Target, a bacterial DUF433 domain-containing protein: MPDELMTREVERLIAGLGAGIESSPEVCGGEPCVAGTRITVRTLEQYRRQGLTEAQLLDAYPALRATDLVNAWAYVAAHPGEVERLIREDEEA

Starting antibody Fv: VH: EVQLVESGGGVVQPGGSLRLSCAASGFTISEDPMHWVRQAPGKGLEWVSVISRSGLYIYYADSVKGRFSISRDDSKNSLYLQMNSLRTEDTALYYCAKTDPDLYDEYSDPDFALDVWGQGTTVTVSS VL: QSVLTQPPSASGTPGQRVTISCSGSSSRSGGYEFNWYQQLPGTAPKLLIYSNNKRPSGVPDRFSGSKSGTSASLAISGLQSEDEADYYCAANPELFVGVFGGGTKLTVL

Predicted complex (target, then binder):
Amino acid sequence: MPDELMTREVERLIAGLGAGIESSPEVCGGEPCVAGTRITVRTLEQYRRQGLTEAQLLDAYPALRATDLVNAWAYVAAHPGEVERLIREDEEA
Amino acid sequence: EVQLVESGGGVVQPGGSLRLSCAASGFTISEDPMHWVRQAPGKGLEWVSVISRSGLYIYYADSVKGRFSISRDDSKNSLYLQMNSLRTEDTALYYCAKTDPDLYDEYSDPDFALDVWGQGTTVTVSS
Amino acid sequence: QSVLTQPPSASGTPGQRVTISCSGSSSRSGGYEFNWYQQLPGTAPKLLIYSNNKRPSGVPDRFSGSKSGTSASLAISGLQSEDEADYYCAANPELFVGVFGGGTKLTVL
């Protein structure tokens, strides 16, 4: 299988298994966040766009594991429009 | 009970050096990012420096970059600020500060929310 | 480095509502999380508001915070004489990196 097809297949499997990302009105205001935390996918993606490394993010957030970041990036790849909208709304609010 | 106690302040001449200490109790100092904040007489608060939990990520305000060095000794549960090439504008009360984990659970976003402060130690740089 | 601008002073009479503004000049960072500190004369700063609008335990609910874009506001309702203090906004425009506003001296008339 070409590497691009393999990567997409892994992302679909992660999403289909409940991928460690949740939306709960009580915790994240309905935004997707790392399951069991209040850390939103939007915030992690904003930091990634600012150039922060995964090592810096893991240092900053004691509750994160490396797999949580894999799940967050898979969510971004699968829901780019939603994540872009959430970033725009946060920056304009 | 989480406490921070600064020491090592004093009077020095411009160009001199001084090392500030911050003794931590009630928590392990490597569990949280640690900050230095200063306040010149009659002036506002100025953030100075931070060291991350791992100790690998260290940042300084532009006003002190290249002259000050933050460090931590985990075996002594203490934070330090080495101040070199001191200038009169470095005259201030120096605080160490952090976020108390009991205020925020470990699952919250990391904030610049300093709710644990020491009493401060005074540095006077004068000729 | 980012700058947070506050008015140098504010005033009110007991029982009134006072607001203190904080304007960020943030460039390309994501949204700020704003914090507020109260500093009584001769004391260390005390955290008053965190995460834009949350109060630590022990802070009265007459203190409230809000955010709009890169700006924040601290509101003090039911103003009391002991509220006379300096107030600082603060933010972390980058992960770990902090910045304080210039401070606002609140006088209770």

The site combined a helical face, carrying Tyr47, Gln56, Asp59 and Ala60, with loop residues including Arg38, Leu52 and Tyr61. Antibody residues are marked VH or VL and numbered sequentially along each chain; unmarked residues are the target's. All structures and binding outcomes were computed, not measured.

## Design 1

VH received glycine in place of Arg53, arginine in place of Tyr57 and glycine in place of Asp105; VL received glutamine in place of Ser29. These had respectively hydrogen-bonded to Leu58 and Asp59, rested on Ala55, Gln56 and Asp59, paired with Arg38, and grazed Gln50 and Glu91. The verdict was greatly reduced predicted binding. No reliable pose emerged, perhaps because several anchors disappeared together.

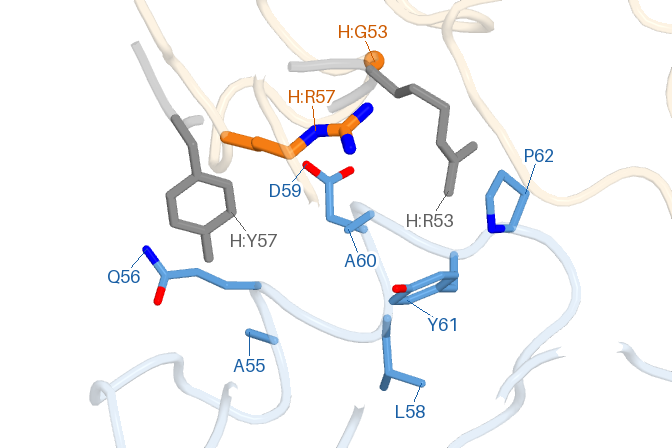
Arginine at VH 57 and glycine at VH 53 near Gln56 and Asp59, with old side chains gray, new ones orange and target residues blue. Throughout, dashed lines are the polar contacts of just the one model drawn; the text follows the consensus of the predictions, so the two can differ.

## Design 2

Arginine was put in place of VH Ser52, which hydrogen-bonded to Asp59, VH Tyr57, which lay against Ala55, Gln56 and Asp59, and VH Tyr107, which touched the Arg38 loop. This seemed to hurt modelled binding severely. The complex again could not be placed reliably, leaving the cause unclear.

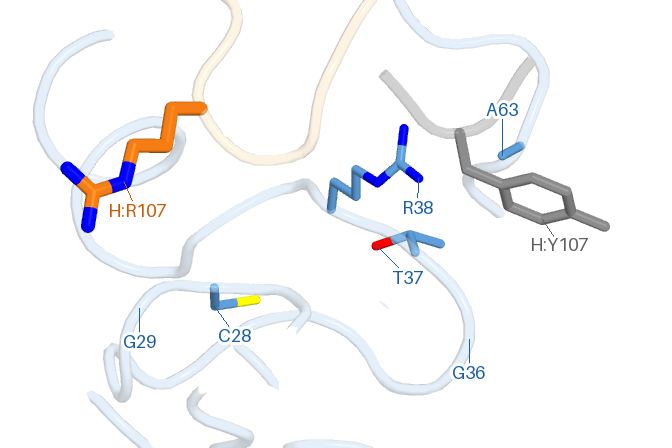
Arginine at VH 107, laid onto the earlier pose near Thr37 and Arg38.

## Design 3

VH took glycine in place of Ser108, which skimmed Arg38 and Tyr61, and glutamate in place of Asp109, which touched Tyr61. VL took asparagine in place of Glu94, which lacked stable contacts, and proline in place of Leu95, which covered Tyr47, Leu52 and Ala60. Predicted to bind better, this became the running best. VL Pro95 retained that patch, VL Asn94 joined it, VH Glu109 met Arg38, and VH Phe112 reached Tyr61. Broader hydrophobic coverage plausibly helped.

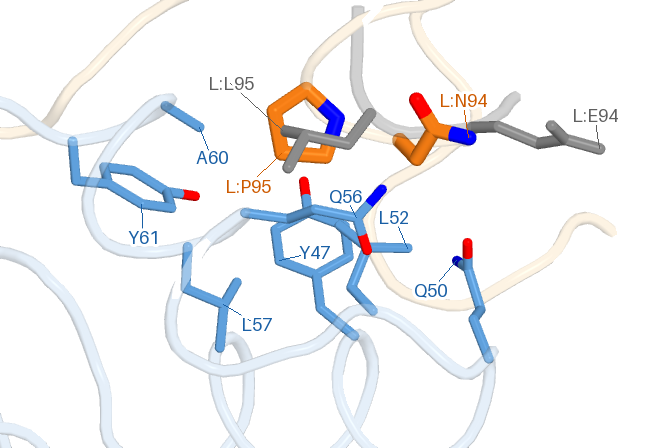
Proline at VL 95 and asparagine at VL 94 beside Tyr47, Leu52 and Ala60.

## Design 4

Phenylalanine went in place of VH Tyr57, on the Asp59 helix, arginine in place of VH Tyr107, against Arg38, and lysine in place of VL Glu33, which had no lasting contact. With these mutations the modelled interaction was strengthened, and all were carried forward. The pose shifted: VH Arg107 formed salt bridges with Glu31 and Asp90 despite nearby Arg42, VH Glu109 hydrogen-bonded to Thr40 and Thr43, and VH Phe57 preserved the packing. The added polar contacts may explain the gain.

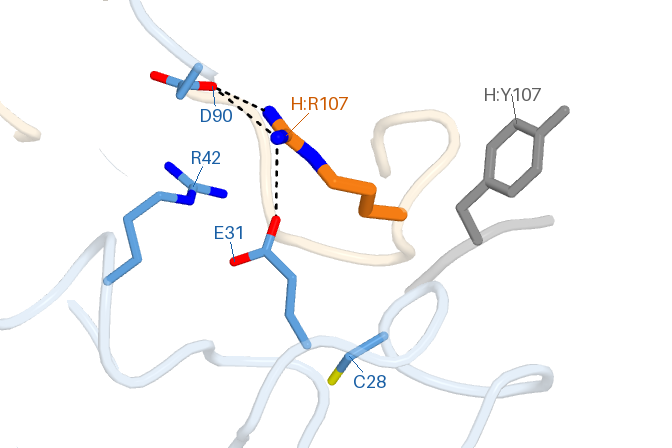
Arginine at VH 107 among Glu31, Arg42 and Asp90, with the old binder laid onto the new pose.

## Design 5

VH received leucine in place of Ser52, an Asp59 partner, glutamine in place of Glu109, which engaged Thr40, Thr43 and Arg42, and leucine in place of Phe112, which rested on Tyr61. The computed verdict was sharply reduced binding. VH Gln109 still bonded to both threonines, but the Arg42 salt bridge, the serine's hydrogen bond and the aromatic packing vanished; each loss could have contributed.

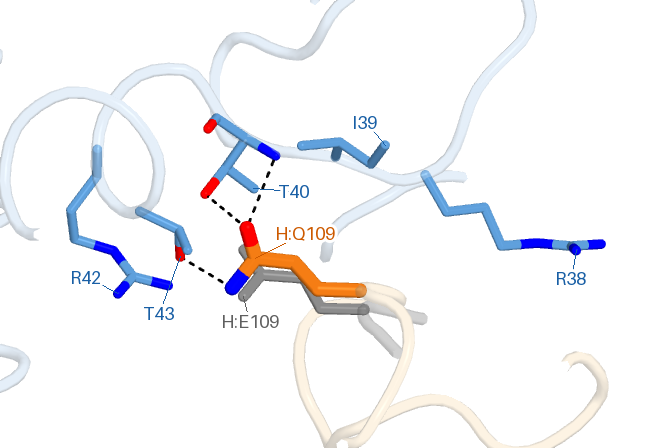
Glutamine at VH 109 beside Thr40, Arg42 and Thr43.

## Design 6

VH took arginine in place of both Ser54 and Leu56, tyrosine in place of Phe57, and aspartate in place of Gly108. The serine had bonded to Asp59, the leucine lacked stable contacts, the phenylalanine lay on the helix, and the glycine brushed Arg38. These seemed to matter little for predicted binding and were not retained. Neither arginine engaged Asp59 firmly, but backbone bonds from VH Glu106 and VH Asp108 to Arg38 perhaps compensated.

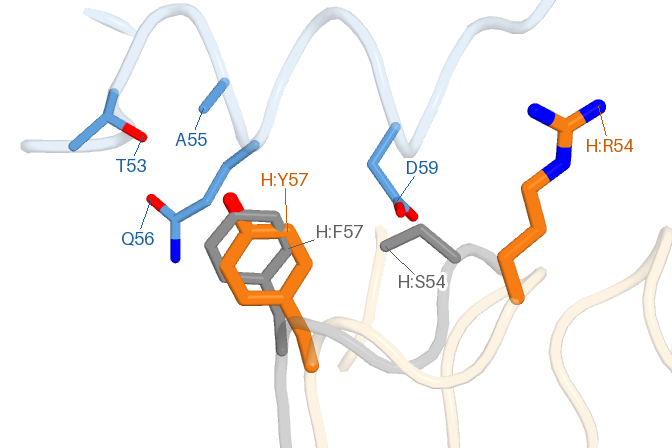
Tyrosine at VH 57 and arginine at VH 54 near Ala55, Gln56 and Asp59.

## Design 7

Lysine stood in place of VH Ser54, an Asp59 partner, and leucine in place of VL Asn94, which touched Tyr47 and Leu52. The model indicated a much worse binder. VH Lys54 kept only its backbone hydrogen bond, VL Leu94 moved to Gln50, and VH Phe57 and VH Tyr59 lost helix contacts. Since design 6 tolerated losing the serine, the leucine or those wider losses seemed likelier causes.

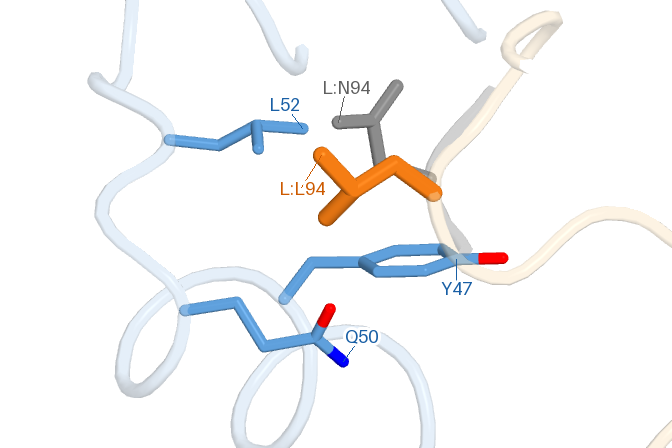
Leucine at VL 94 near Tyr47, Gln50 and Leu52.

## Design 8

VH received asparagine in place of Ser52, serine in place of Arg107 and lysine in place of Gly108, previously meeting Asp59, the Glu31–Asp90 pair and Arg38 respectively. VL received methionine in place of Phe96, which covered Gln56 and Ala60. Once these were made, the predicted interaction was badly undermined. VH Asn52 still bonded to Asp59, but backbone bonds to Cys28 and Arg38 apparently could not offset lost salt bridges and the methionine's slighter packing.

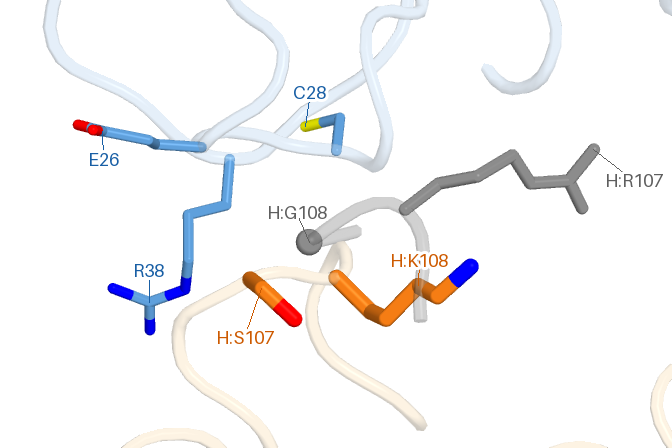
Serine at VH 107 and lysine at VH 108 near Cys28 and Arg38, with the old binder laid onto the new pose.

## Design 9

VL took leucine in place of Pro95 and glutamate in place of Phe96, which together covered Tyr47, Leu52, Gln56 and Ala60. The verdict was reduced predicted binding. The leucine missed Tyr47 and the glutamate held no contact, probably because a carboxylate suited neither the nonpolar surface nor nearby Asp59.

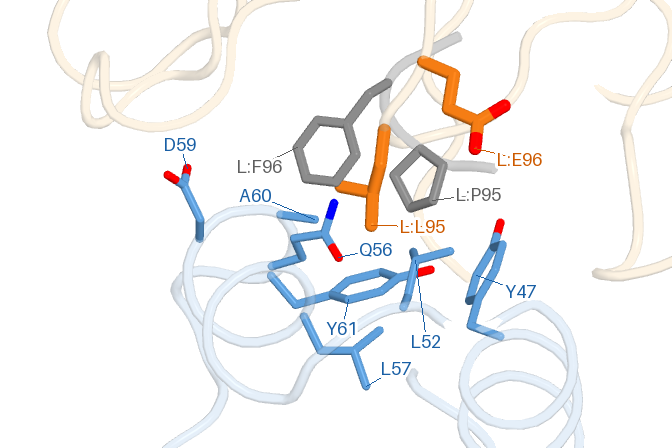
Leucine at VL 95 and glutamate at VL 96 near Tyr47, Asp59 and Ala60.

## Design 10

Valine went in place of VH Ala113, leucine in place of VL Pro93, and alanine in place of VL Gly98. Only the proline had a stable contact, a backbone bond to Gln50. The mutations seemed to help modelled binding and entered the running best. VL Leu93 merely grazed Tyr47 and Gln50, and the others stayed clear, so contacts did not explain the gain.

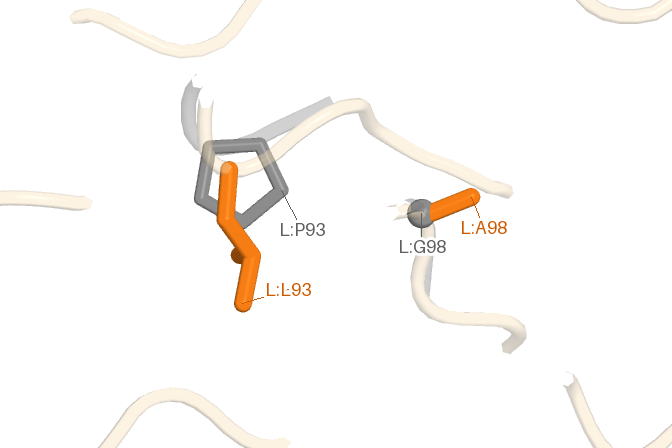
Leucine at VL 93 and alanine at VL 98, with no target residue near enough to draw.

## Design 11

VH received tyrosine in place of Ser52, bonded to Asp59, and glycine in place of Arg107, touching Cys28 and Glu31. VL received tyrosine in place of Gly31, skimming Asp90 and Glu91, and glycine in place of Pro95, on the Tyr47 patch. This was predicted to be a far worse binder. The pose moved, neither tyrosine gained a firm hold, and VL Gly95 traded packing for a backbone bond to Gln50, probably a poor exchange.

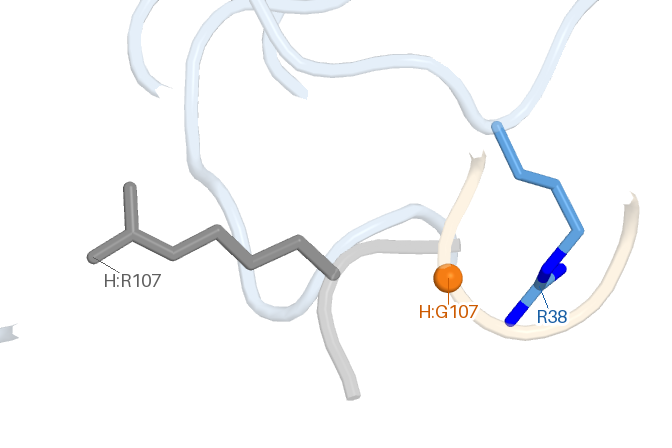
Glycine at VH 107 near Arg38, with the old binder laid onto the new pose.

## Design 12

VH took isoleucine in place of Phe57, on the Asp59 helix, valine in place of Tyr59, bonded to Gln56, and proline in place of Glu109, which held Thr40, Thr43 and Arg42. The modelled interaction was then greatly weakened. The isoleucine missed Ala55, the valine lost contact, and the proline leaned on Thr43 and Tyr61, suggesting that packing could not replace the polar network.

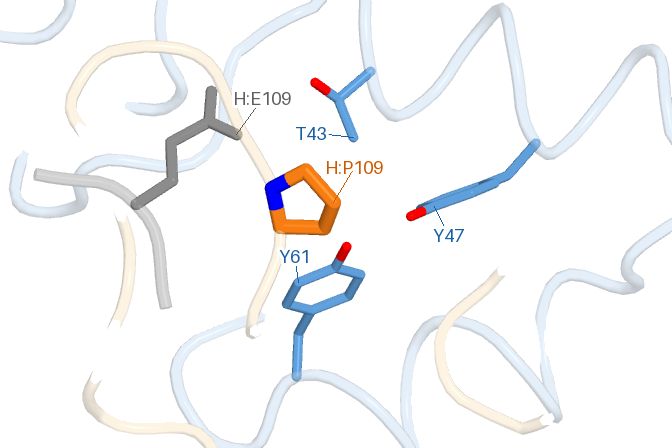
Proline at VH 109 near Thr43 and Tyr61, with the old binder laid onto the new pose.

## Design 13

Isoleucine stood in place of VH Phe112, which touched Tyr61, with asparagine in place of VL Pro95 and glutamine in place of VL Phe96, both on Ala60. The computed verdict was much reduced binding. The pose shifted and all three positions lost those contacts, consistent with this surface preferring nonpolar rings.

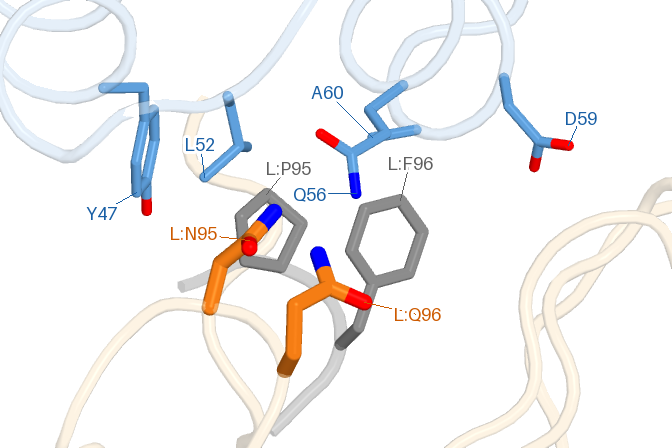
Asparagine at VL 95 and glutamine at VL 96 near Tyr47, Leu52 and Ala60.

## Design 14

Tyrosine returned in place of VH Arg107, which touched Cys28 and Glu31, with asparagine in place of VL Arg28, which brushed Glu91. The pair seemed not to matter for predicted binding, so the running best stood. The asparagine lost contact, while the tyrosine lay on Cys28 and Gly29 and bonded to the Cys28 backbone, suggesting the salt bridge was replaceable.

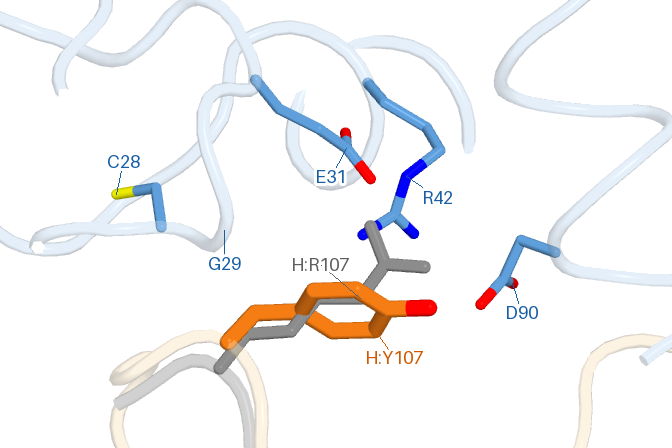
Tyrosine at VH 107 near Cys28, Gly29 and Glu31.

## Design 15

Methionine went in place of VH Phe112, against Tyr61, and tryptophan in place of VL Asn94, against Tyr47 and Leu52. The model pointed to a far worse binder. Both kept their partners and reached Ala60, and the tryptophan hydrogen-bonded to Tyr47, so the contacts offered no explanation.

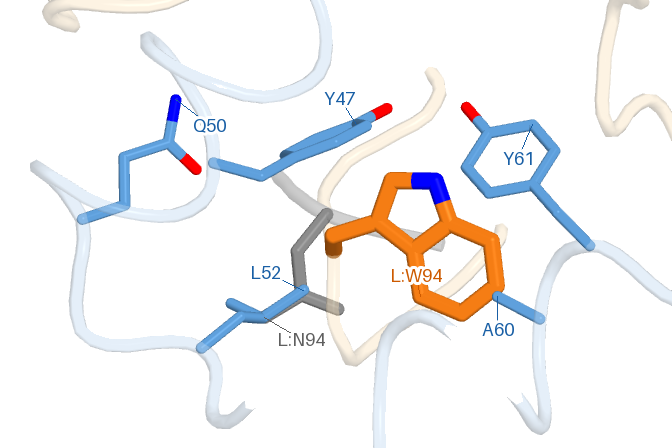
Tryptophan at VL 94 beside Tyr47, Leu52 and Ala60.

## Design 16

VH received phenylalanine in place of Arg53, bonded to Asp59, and proline in place of Glu109, bonded to Thr40 and Thr43. It also took glutamine in place of Pro110 and isoleucine in place of Phe112, both on Tyr61. These changes severely undermined the predicted interaction. In a shifted pose, VH Phe53 touched Asp59 and Pro62 without hydrogen bonding, and the other three largely disengaged, probably loosening both VH loops.

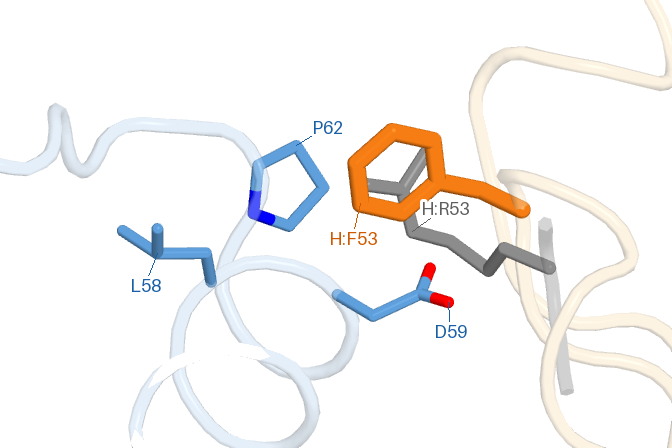
Phenylalanine at VH 53 near Leu58, Asp59 and Pro62.

## Design 17

Aspartate was put in place of VH Gly108, which grazed Arg38, and leucine in place of VL Tyr32, which lacked stable contacts. The verdict was improved predicted binding, and both were kept. The aspartate bonded to Arg38 through its backbone, VH Pro110 reached Arg38 and VH Phe112 reached Tyr47, while the leucine stayed clear. Better seating of the VH loop may have outweighed losing the Glu31 salt bridge.

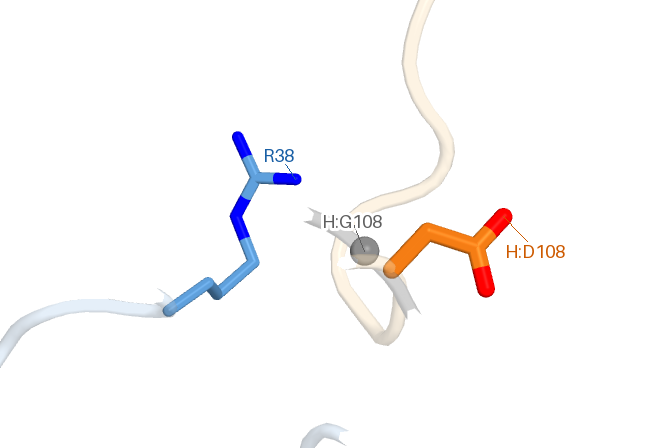
Aspartate at VH 108 beside Arg38.

## Design 18

Serine stood in place of VH Asp108, bonded to Arg38, proline in place of VL Leu93, skimming Gln50, and leucine in place of VL Pro95, on the Tyr47 patch. This seemed to hurt modelled binding. The backbone bond survived and VL Leu95 added Leu57 and Tyr61, but VH Phe112 left Tyr47, possibly crowded out.

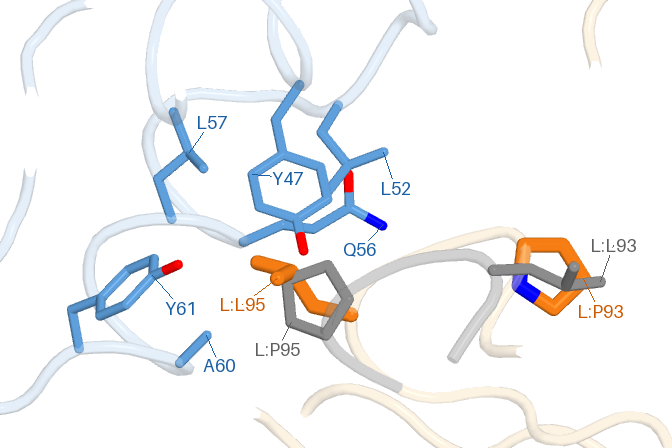
Leucine at VL 95 and proline at VL 93 near Tyr47, Leu57 and Tyr61.

## What the predictions favored

Design 17 was best overall, with a confidently modelled interface and far better predicted binding than the start: VH: EVQLVESGGGVVQPGGSLRLSCAASGFTISEDPMHWVRQAPGKGLEWVSVISRSGLFIYYADSVKGRFSISRDDSKNSLYLQMNSLRTEDTALYYCAKTDPDLYDERDEPDFVLDVWGQGTTVTVSS VL: QSVLTQPPSASGTPGQRVTISCSGSSSRSGGLKFNWYQQLPGTAPKLLIYSNNKRPSGVPDRFSGSKSGTSASLAISGLQSEDEADYYCAANLNPFVAVFGGGTKLTVL

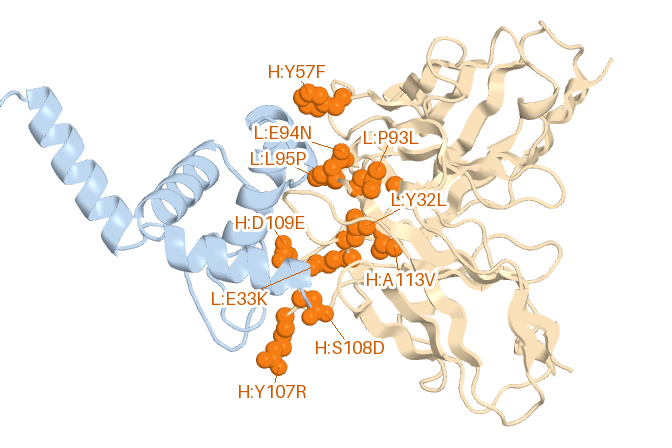
The final complex, target pale blue and binder pale orange, with mutated side chains as orange spheres.

Because mutations came in groups, these preferences remained inferences. Around Asp59, the predictions favored a small hydroxyl at VH 52, arginine at VH 53 and an aromatic ring at VH 57, with VH Tyr59 bonding to Gln56. The Arg38 loop suited backbone hydrogen bonds from an acidic VH segment, with Glu109 of that chain reaching Thr40, Thr43 and Arg42; VH 107 accepted arginine or tyrosine. The surface formed by Tyr47, Leu52, Ala60 and Tyr61 suited the rings of VH Phe112, VL Pro95 and VL Phe96, beside a compact VL Asn94. The predictions disfavored larger residues at VH 52 or VL 94, removing the VH 109 carboxylate, and exchanging those rings for flexible or polar side chains.